Sequence edits in an antibody Fv modelled against ribosomal protein uL22

The starting design was an antibody Fv set against a largely helical face of the large ribosomal subunit protein uL22 from Bacteria candidate phyla.

Target sequence: MQAVAHTKYTRISSKKAVIVADLVRGMSIPEALNTLQFTPKKAARILYKLVHSATSNAISKIGETKLTEDDFIIKEIRVNGGPMIKRNQPRARGRAFLIRKRMSHITVVVETK

Starting design: VH: EVQLVESGGGLVQPGGSLRLSCAASGFTLNRRPMHWVRQAPGKGLEWVGWIIAAIGITDYADSVKGRFTISADTSKNTAYLQMNSLRAEDTAVYYCARPHPRDNYWGQGTLVTVSS VL: DIQMTQSPSSLSASVGDRVTITCRASQDIGKLLAWYQQKPGKAPKLLIYSASTLQSGVPSRFSGSGSGTDFTLTISSLQPEDFATYYCQQLNKAPWTFGQGTKVEIK

The predicted pose of the binder on its target:
Amino acid sequence: MQAVAHTKYTRISSKKAVIVADLVRGMSIPEALNTLQFTPKKAARILYKLVHSATSNAISKIGETKLTEDDFIIKEIRVNGGPMIKRNQPRARGRAFLIRKRMSHITVVVETK
Amino acid sequence: EVQLVESGGGLVQPGGSLRLSCAASGFTLNRRPMHWVRQAPGKGLEWVGWIIAAIGITDYADSVKGRFTISADTSKNTAYLQMNSLRAEDTAVYYCARPHPRDNYWGQGTLVTVSS
Amino acid sequence: DIQMTQSPSSLSASVGDRVTITCRASQDIGKLLAWYQQKPGKAPKLLIYSASTLQSGVPSRFSGSGSGTDFTLTISSLQPEDFATYYCQQLNKAPWTFGQGTKVEIK
């Protein structure tokens, strides 16, 4: 049995997110959450929330009171590039400076062991 | 079956060097954070540094930056703490640890004594 | 660096007492805080992670609470095996600093 969580337009580059996704892909949920907690990357905090959400969704979907995070594994993490937000930032003398903000769409699939 | 075994501790003079090993069994350390934590006799815990070998991350406490280096040999499933320019205040029991929400994975520690 | 201050540094208590230990971070760490127990001559044991989540196998008399800068470890009814030193550790950003410890002693 699988469950999915997804986030779109997350402010992180897909390259940075993939590095952390590869770190935890295929791990049990408790270990993945623990590893992400100790990883000093923005993507790790994003993925922590997403893995937790996917697991909570899975537990709710099955509805069994005995199932816990221990019963699940990360099946899949997909990271796709999203749009880049370009933003002008005001500067002295009224000149603008272009700032690029990269985004990603991230999907986490969890399943029963 | 998960075990962490530190080794390499001993007596060393100030200014000397020593390399500690943390041999892991029952799991593959490559994708897992591995921490070094020390405790001076009668004192509290001090985080020393850590490694996640798979993504090339190391980091260190300010008290040891520039003197200590953490590395791993994934083929031997072993992490290392290279300690250079040792000082008396580096005297401690050194633990390696793998954080895990369901189990307590700490080695038993190895004593490093820095004195003349 | 994020400094972690534990209070009290030590306390004396009797079996059955409710014990409360606090940990304060010098800046907001969200819920990224762990609690450890250490007995003399032993490696530390993880009790609580993410401020309030109990480690598997840890008795339910232990609980954690807090977020931001103020955190609490509570032992609802102290047992003989709970006489130990307790440490908090922040996990918001490196260096992953510990509090100075709180020694819980027999009254």

Numbering is sequential along each chain, and residues without a VH or VL label belong to the target. All structures and effects come from computational prediction, and none was confirmed by experiment.

VH supplied most of the starting interface. VH Pro33, Trp50 and Pro99 joined VL Leu91 and Trp96 around target Phe38. VH Arg32 and Arg98 formed salt bridges with target Glu31, as did VH Arg102 with target Glu69 and Asp70. VH Arg31 hydrogen-bonded to the target backbone, and VH Ile52 and Ile55 lay against target Leu23. Each mutant was compared with the parent sequence, meaning the best design up to that point.

1. Applied to the parent sequence, VL A94F was predicted to disfavor binding strongly. VL Ala94, in CDR-L3, had no stable contact with the target, and the mutant could not be placed with confidence. The large ring may have been hard to accommodate in this pose, but the contacts did not establish a cause.

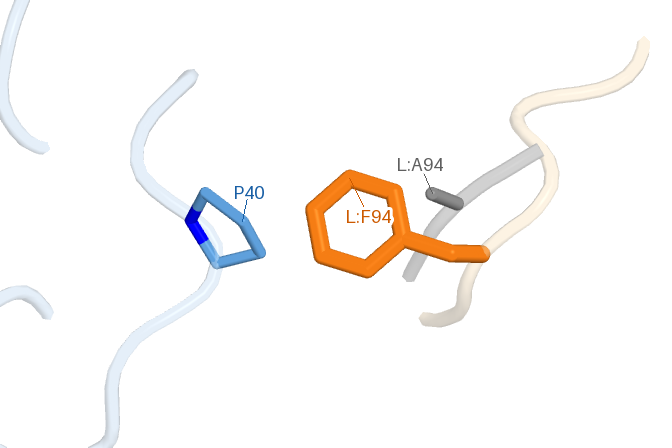
VL A94F overlaid on the parent pose near target Pro40, with the old side chain in gray, the new one in orange and target residues in blue. The close-ups each come from a single predicted structure, whose polar contacts are dashed; the text goes by what most predictions agree on, which may be fewer bonds.

2. The edit VH P99L loosened the modelled hold on the target. VH Pro99, in CDR-H3, had rested against target Phe38, whereas the mutant had no reliable pose. Leucine is also nonpolar, so the compact shape of proline or its restraint on the backbone probably mattered. The edit was dropped.

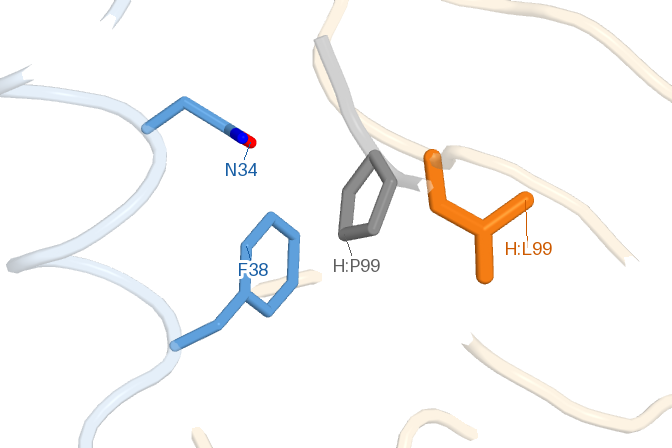
VH P99L beside target Asn34 and Phe38.

3. With VH R32K in place, the binder was expected to bind much worse. VH Arg32, in CDR-H1, had lain against target Glu31 and formed a salt bridge with it, and no dependable pose emerged with lysine. Positive charge alone was apparently insufficient, perhaps because lysine lacks the flat, branched hydrogen-bonding head of arginine.

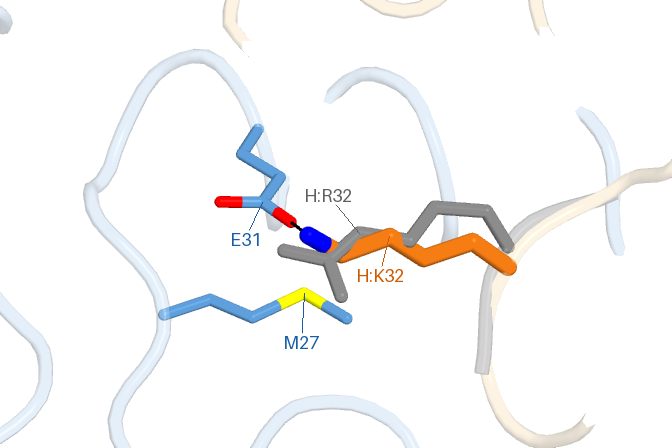
VH R32K with target Met27 and Glu31.

4. Together, VH R32Q, P101G and D103N left predicted affinity about unchanged. VH Gln32 stayed against target Glu31, with a hydrogen bond replacing the salt bridge. In CDR-H3, VH Pro101 had contacted target Pro30 and Asn34, whereas glycine only grazed Asn34. VH Asn103 brushed target Pro30 and Glu31, where aspartate had made no stable contact, and VH His100 reached target Phe38. The salt bridge at VH position 32 thus seemed dispensable in this combination, although the other edits may have compensated. The parent sequence was retained.

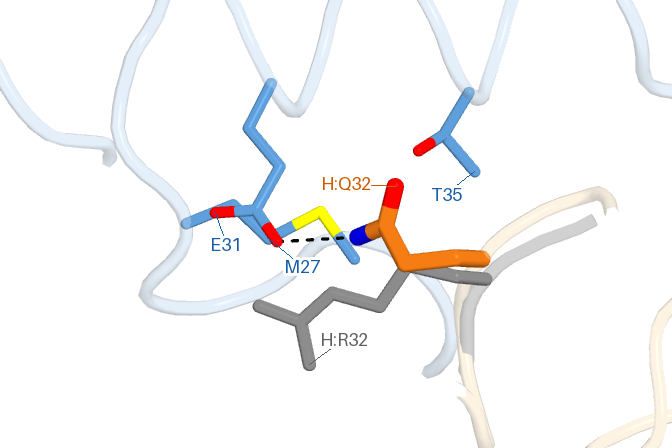
VH R32Q with target Met27, Glu31 and Thr35.

5. The VH P33T mutant was predicted to bind the target worse. VH Pro33, in CDR-H1, had sat against target Thr35 and Phe38, and the threonine mutant could not be positioned reliably. A polar hydroxyl and a freer backbone may have suited this spot less well than a rigid, nonpolar ring.

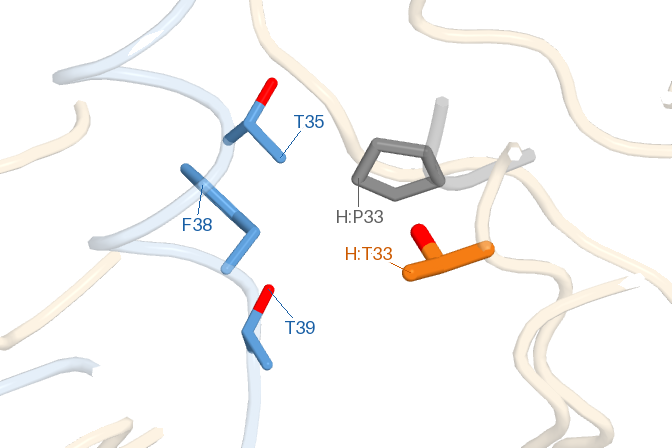
VH P33T near target Thr35, Phe38 and Thr39.

6. Relative to the parent sequence, VH R98N with VL S50Q and L91V gave worse computed binding. VH Arg98, in CDR-H3, had paired with target Glu31, and VL Leu91, in CDR-L3, had contacted target Phe38. VL Ser50, in CDR-L2, had no stable partner. The mutant's pose was uncertain. Loss of the charge pair and shortening of the nonpolar side chain were both possible causes, but they could not be separated.

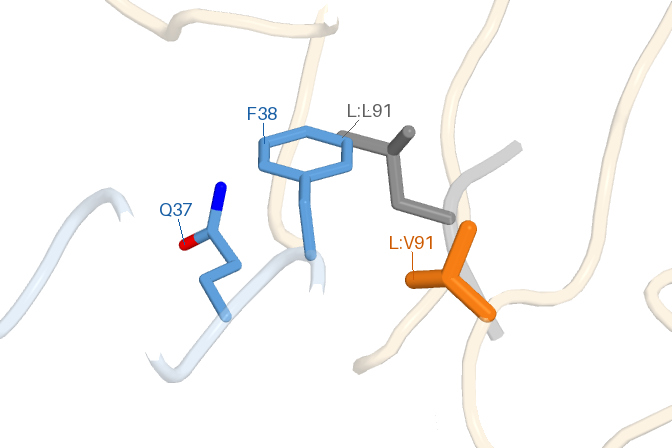
VL L91V beside target Gln37 and Phe38.

7. Applied together, VH R102M, VL Y49E and VL N92Q were predicted to disfavor binding, and no trustworthy pose resulted. VH Arg102 had lain against target Pro30 and Asp70 and formed salt bridges with Glu69 and Asp70, which neutral methionine cannot do. Neither VL Tyr49, in the framework, nor VL Asn92, in CDR-L3, had held a stable contact. The arginine was therefore the likeliest loss, though it was not tested alone.

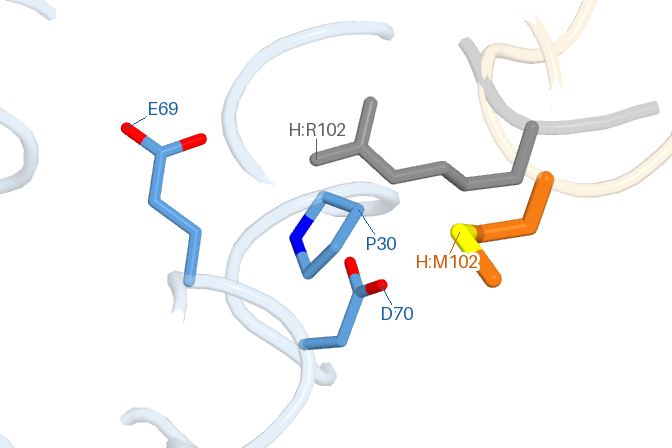
VH R102M with target Pro30, Glu69 and Asp70.

8. The edit VH P101D made the modelled hold neither tighter nor looser. Aspartate kept the contact that proline had made with target Asn34 but not that with Pro30, and VH Pro99 lost touch with target Phe38. This CDR-H3 position appeared tolerant of change, but the edit offered no advantage and was not kept.

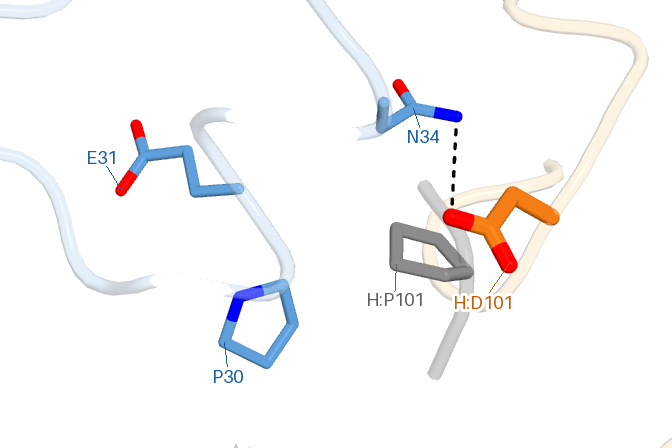
VH P101D near target Pro30, Glu31 and Asn34.

9. With VH P101L in place, the binder was expected to bind better. Where proline had contacted target Pro30 and Asn34, leucine reached Gln37 and Phe38 and formed a backbone hydrogen bond with Asn34. VH His100 also came to rest against that asparagine. Added nonpolar cover for target Phe38, together with the hydrogen bond, plausibly explained the gain. This mutant became the parent sequence.

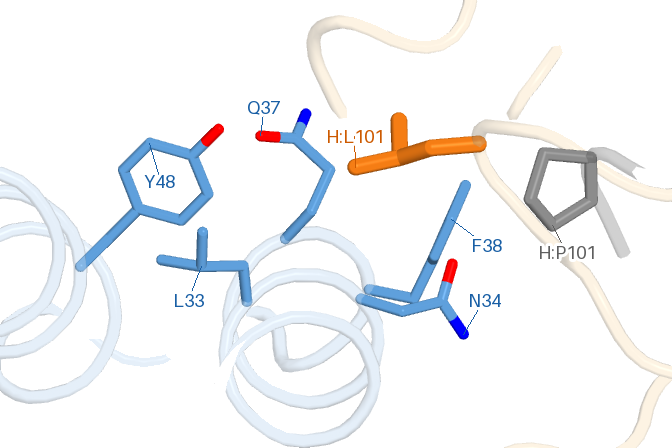
VH P101L with target Leu33, Asn34, Gln37, Phe38 and Tyr48, with the earlier binder overlaid on the mutant pose.

10. Together, VH L101G, VH N104L and VL A94F raised predicted affinity, and all were carried forward. VH Gly101 kept the backbone hydrogen bond with target Asn34 but gave up the leucine's contacts with Gln37 and Phe38. Two positions that had lacked stable contacts now engaged: VH Leu104, in CDR-H3, met target Phe38, and VL Phe94 met target Pro40.

The pose also shifted. VH His35 hydrogen-bonded to the backbone of target Phe38 and contacted Pro40, and VH Trp50 reached target Lys41. VH Pro33, Ile52 and Ile55 lost their contacts with target Thr35, Thr39 and Ile19, respectively. VH Leu104 may have taken over the covering of target Phe38, but no single edit could be credited. VL A94F had been strongly unfavorable alone in mutant 1, which suggested that its effect depended on the surrounding sequence and pose.

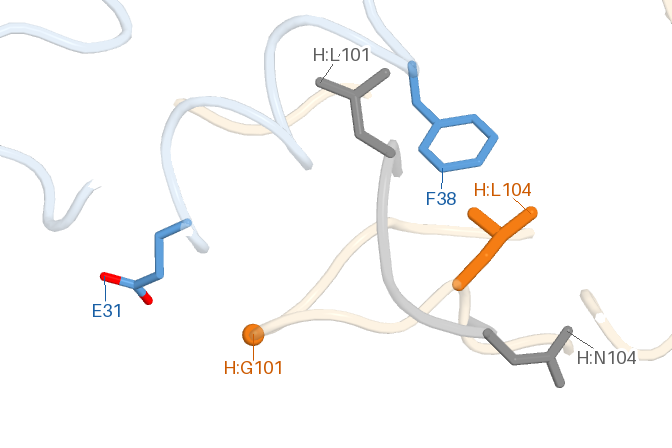
VH L101G and N104L with target Glu31 and Phe38, with the earlier binder overlaid on the mutant pose.

11. The mutant combining VH R31Y with VL L91V and W96F was predicted to bind worse. VH Tyr31, in CDR-H1, still touched target Leu23 but lacked the arginine's hydrogen bonds to the backbone of Asp22, Leu23 and Arg25. In CDR-L3, VL Phe96 kept the tryptophan's contacts with target Phe38 and Pro40 but not Thr39. VL Val91 preserved the leucine's contacts with target Gln37 and Phe38 and added a backbone hydrogen bond with Arg45. The lost hydrogen bonds and smaller ring probably outweighed that addition, and the edits were dropped.

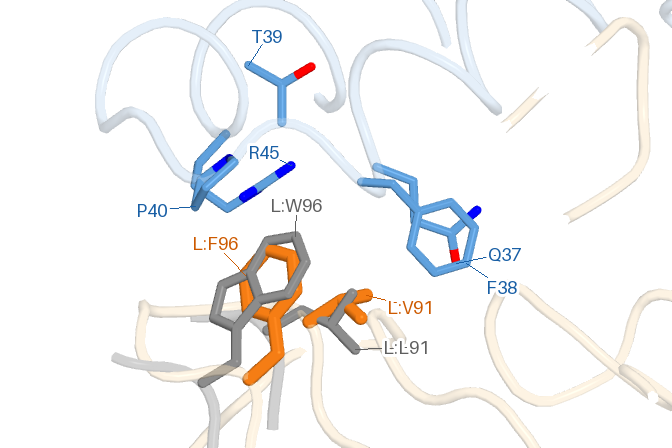
VL W96F and L91V with target Gln37, Phe38, Thr39, Pro40 and Arg45.

12. Relative to the parent sequence, VL L32F gave better computed binding and was adopted. VL Leu32, in CDR-L1, had only grazed target Arg45, whereas phenylalanine lay against Arg45, Tyr48 and Lys49 on a target helix. An aromatic ring suits such a patch because it can contact both the tyrosine ring and the long stems of the basic side chains. VL Leu91 also gained a backbone hydrogen bond with target Arg45, while VH Gly101 lost its bond with target Asn34.

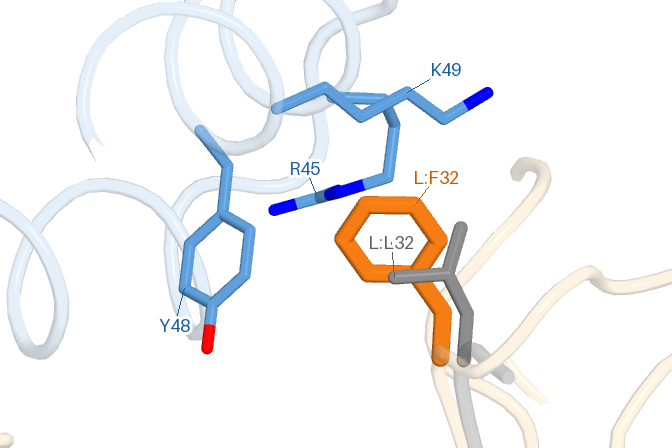
VL L32F with target Arg45, Tyr48 and Lys49.

13. Applied together, VH W50I, VL F32L and VL Y49H were predicted to disfavor binding. Back as leucine, VL position 32 kept target Arg45 but lost Tyr48 and Lys49. VH Ile50, in CDR-H2, kept the tryptophan's contact with target Pro40 but not Lys41. VL His49 added a hydrogen bond to the tyrosine's contact with target Gln37. Elsewhere, gains such as VH Ile57 meeting target Lys41 came with losses, including the bond between VL Leu91 and target Arg45. Given mutant 12, the reversion probably contributed to the decline. The parent sequence was retained.

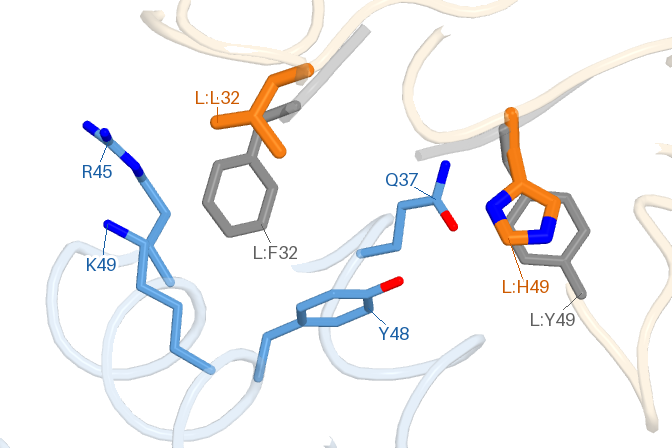
VL F32L and Y49H with target Gln37, Arg45, Tyr48 and Lys49.

14. The VL edits F32Q, F94Y and W96Q together loosened the modelled hold. VL Gln32 merely brushed target Gln37 and Arg45, giving up Tyr48 and Lys49. VL Gln96 kept target Pro40 but lost Phe38 and Thr39. VL Phe94 had only a marginal contact with target Pro40 in the parent sequence, and tyrosine had no stable one. Replacing broad rings with flexible polar side chains was the likely cost, although the individual effects were unresolved.

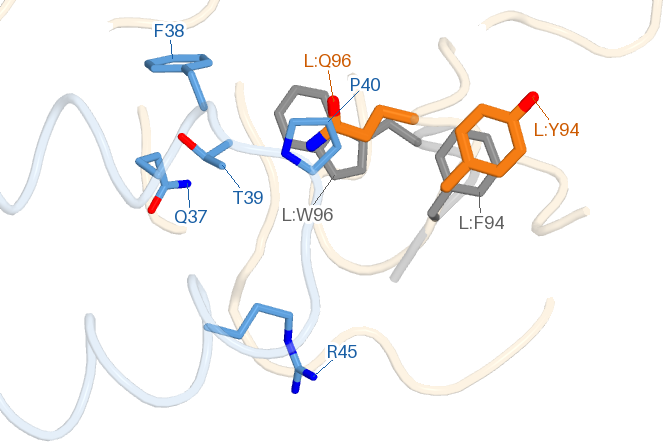
VL W96Q and F94Y with target Gln37, Phe38, Thr39, Pro40 and Arg45.

15. With VL F32K in place, the binder was expected to bind much worse. Lysine lost the ring's contacts with target Arg45, Tyr48 and Lys49 and only skimmed Gln37. The pose shifted, separating VH Arg32 from target Thr35 and VH Pro33 from target Thr39. New contacts, including a salt bridge between VH Arg102 and target Glu69, did not compensate. Repulsion from the basic target patch probably compounded the loss of the ring.

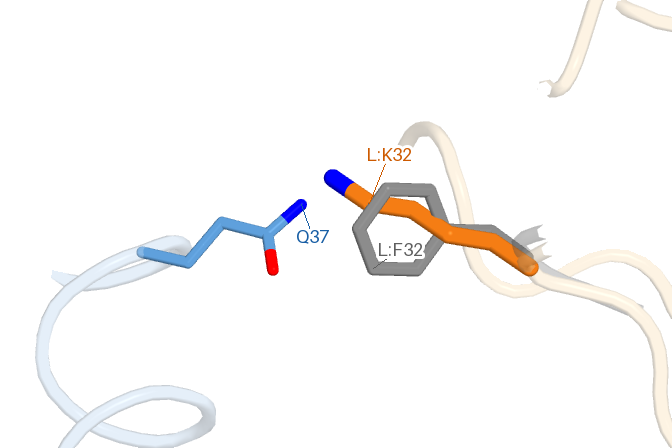
VL F32K near target Gln37, with the earlier binder overlaid on the mutant pose.

Mutant 12 was the best design overall, differing from the start by VH P101G and N104L and VL L32F and A94F. Its predicted binding was far better than that of the starting design, and its interface was modelled with moderate confidence.

Final design: VH: EVQLVESGGGLVQPGGSLRLSCAASGFTLNRRPMHWVRQAPGKGLEWVGWIIAAIGITDYADSVKGRFTISADTSKNTAYLQMNSLRAEDTAVYYCARPHGRDLYWGQGTLVTVSS VL: DIQMTQSPSSLSASVGDRVTITCRASQDIGKFLAWYQQKPGKAPKLLIYSASTLQSGVPSRFSGSGSGTDFTLTISSLQPEDFATYYCQQLNKFPWTFGQGTKVEIK

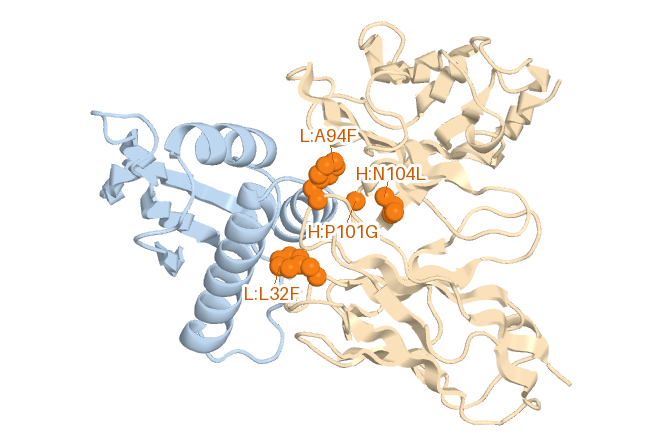
The final complex, with the target in pale blue, the binder in pale orange and side chains differing from the start as orange spheres.

Overall, the predictions favored a nonpolar enclosure for target Phe38, supplied by VH Pro33, Pro99 and Leu104 and VL Leu46, Leu91 and Trp96. They also favored aromatic side chains on either side: VL Phe32 against target Arg45, Tyr48 and Lys49, and VH Trp50 against the loop at target Pro40 and Lys41. The best design retained arginines for the polar sites, with VH Arg31 at the target backbone, VH Arg32 at target Glu31 and VH Arg102 at target Asp70. VH position 101 was permissive, while phenylalanine at VL position 94 was tolerated only alongside the CDR-H3 edits. The predictions argued most clearly against lysine at position 32 of either chain and against the tested replacements of VH Pro33 and Pro99. Evidence from combined edits also weighed against shrinking the tryptophans or removing VH Arg31, Arg98 or Arg102.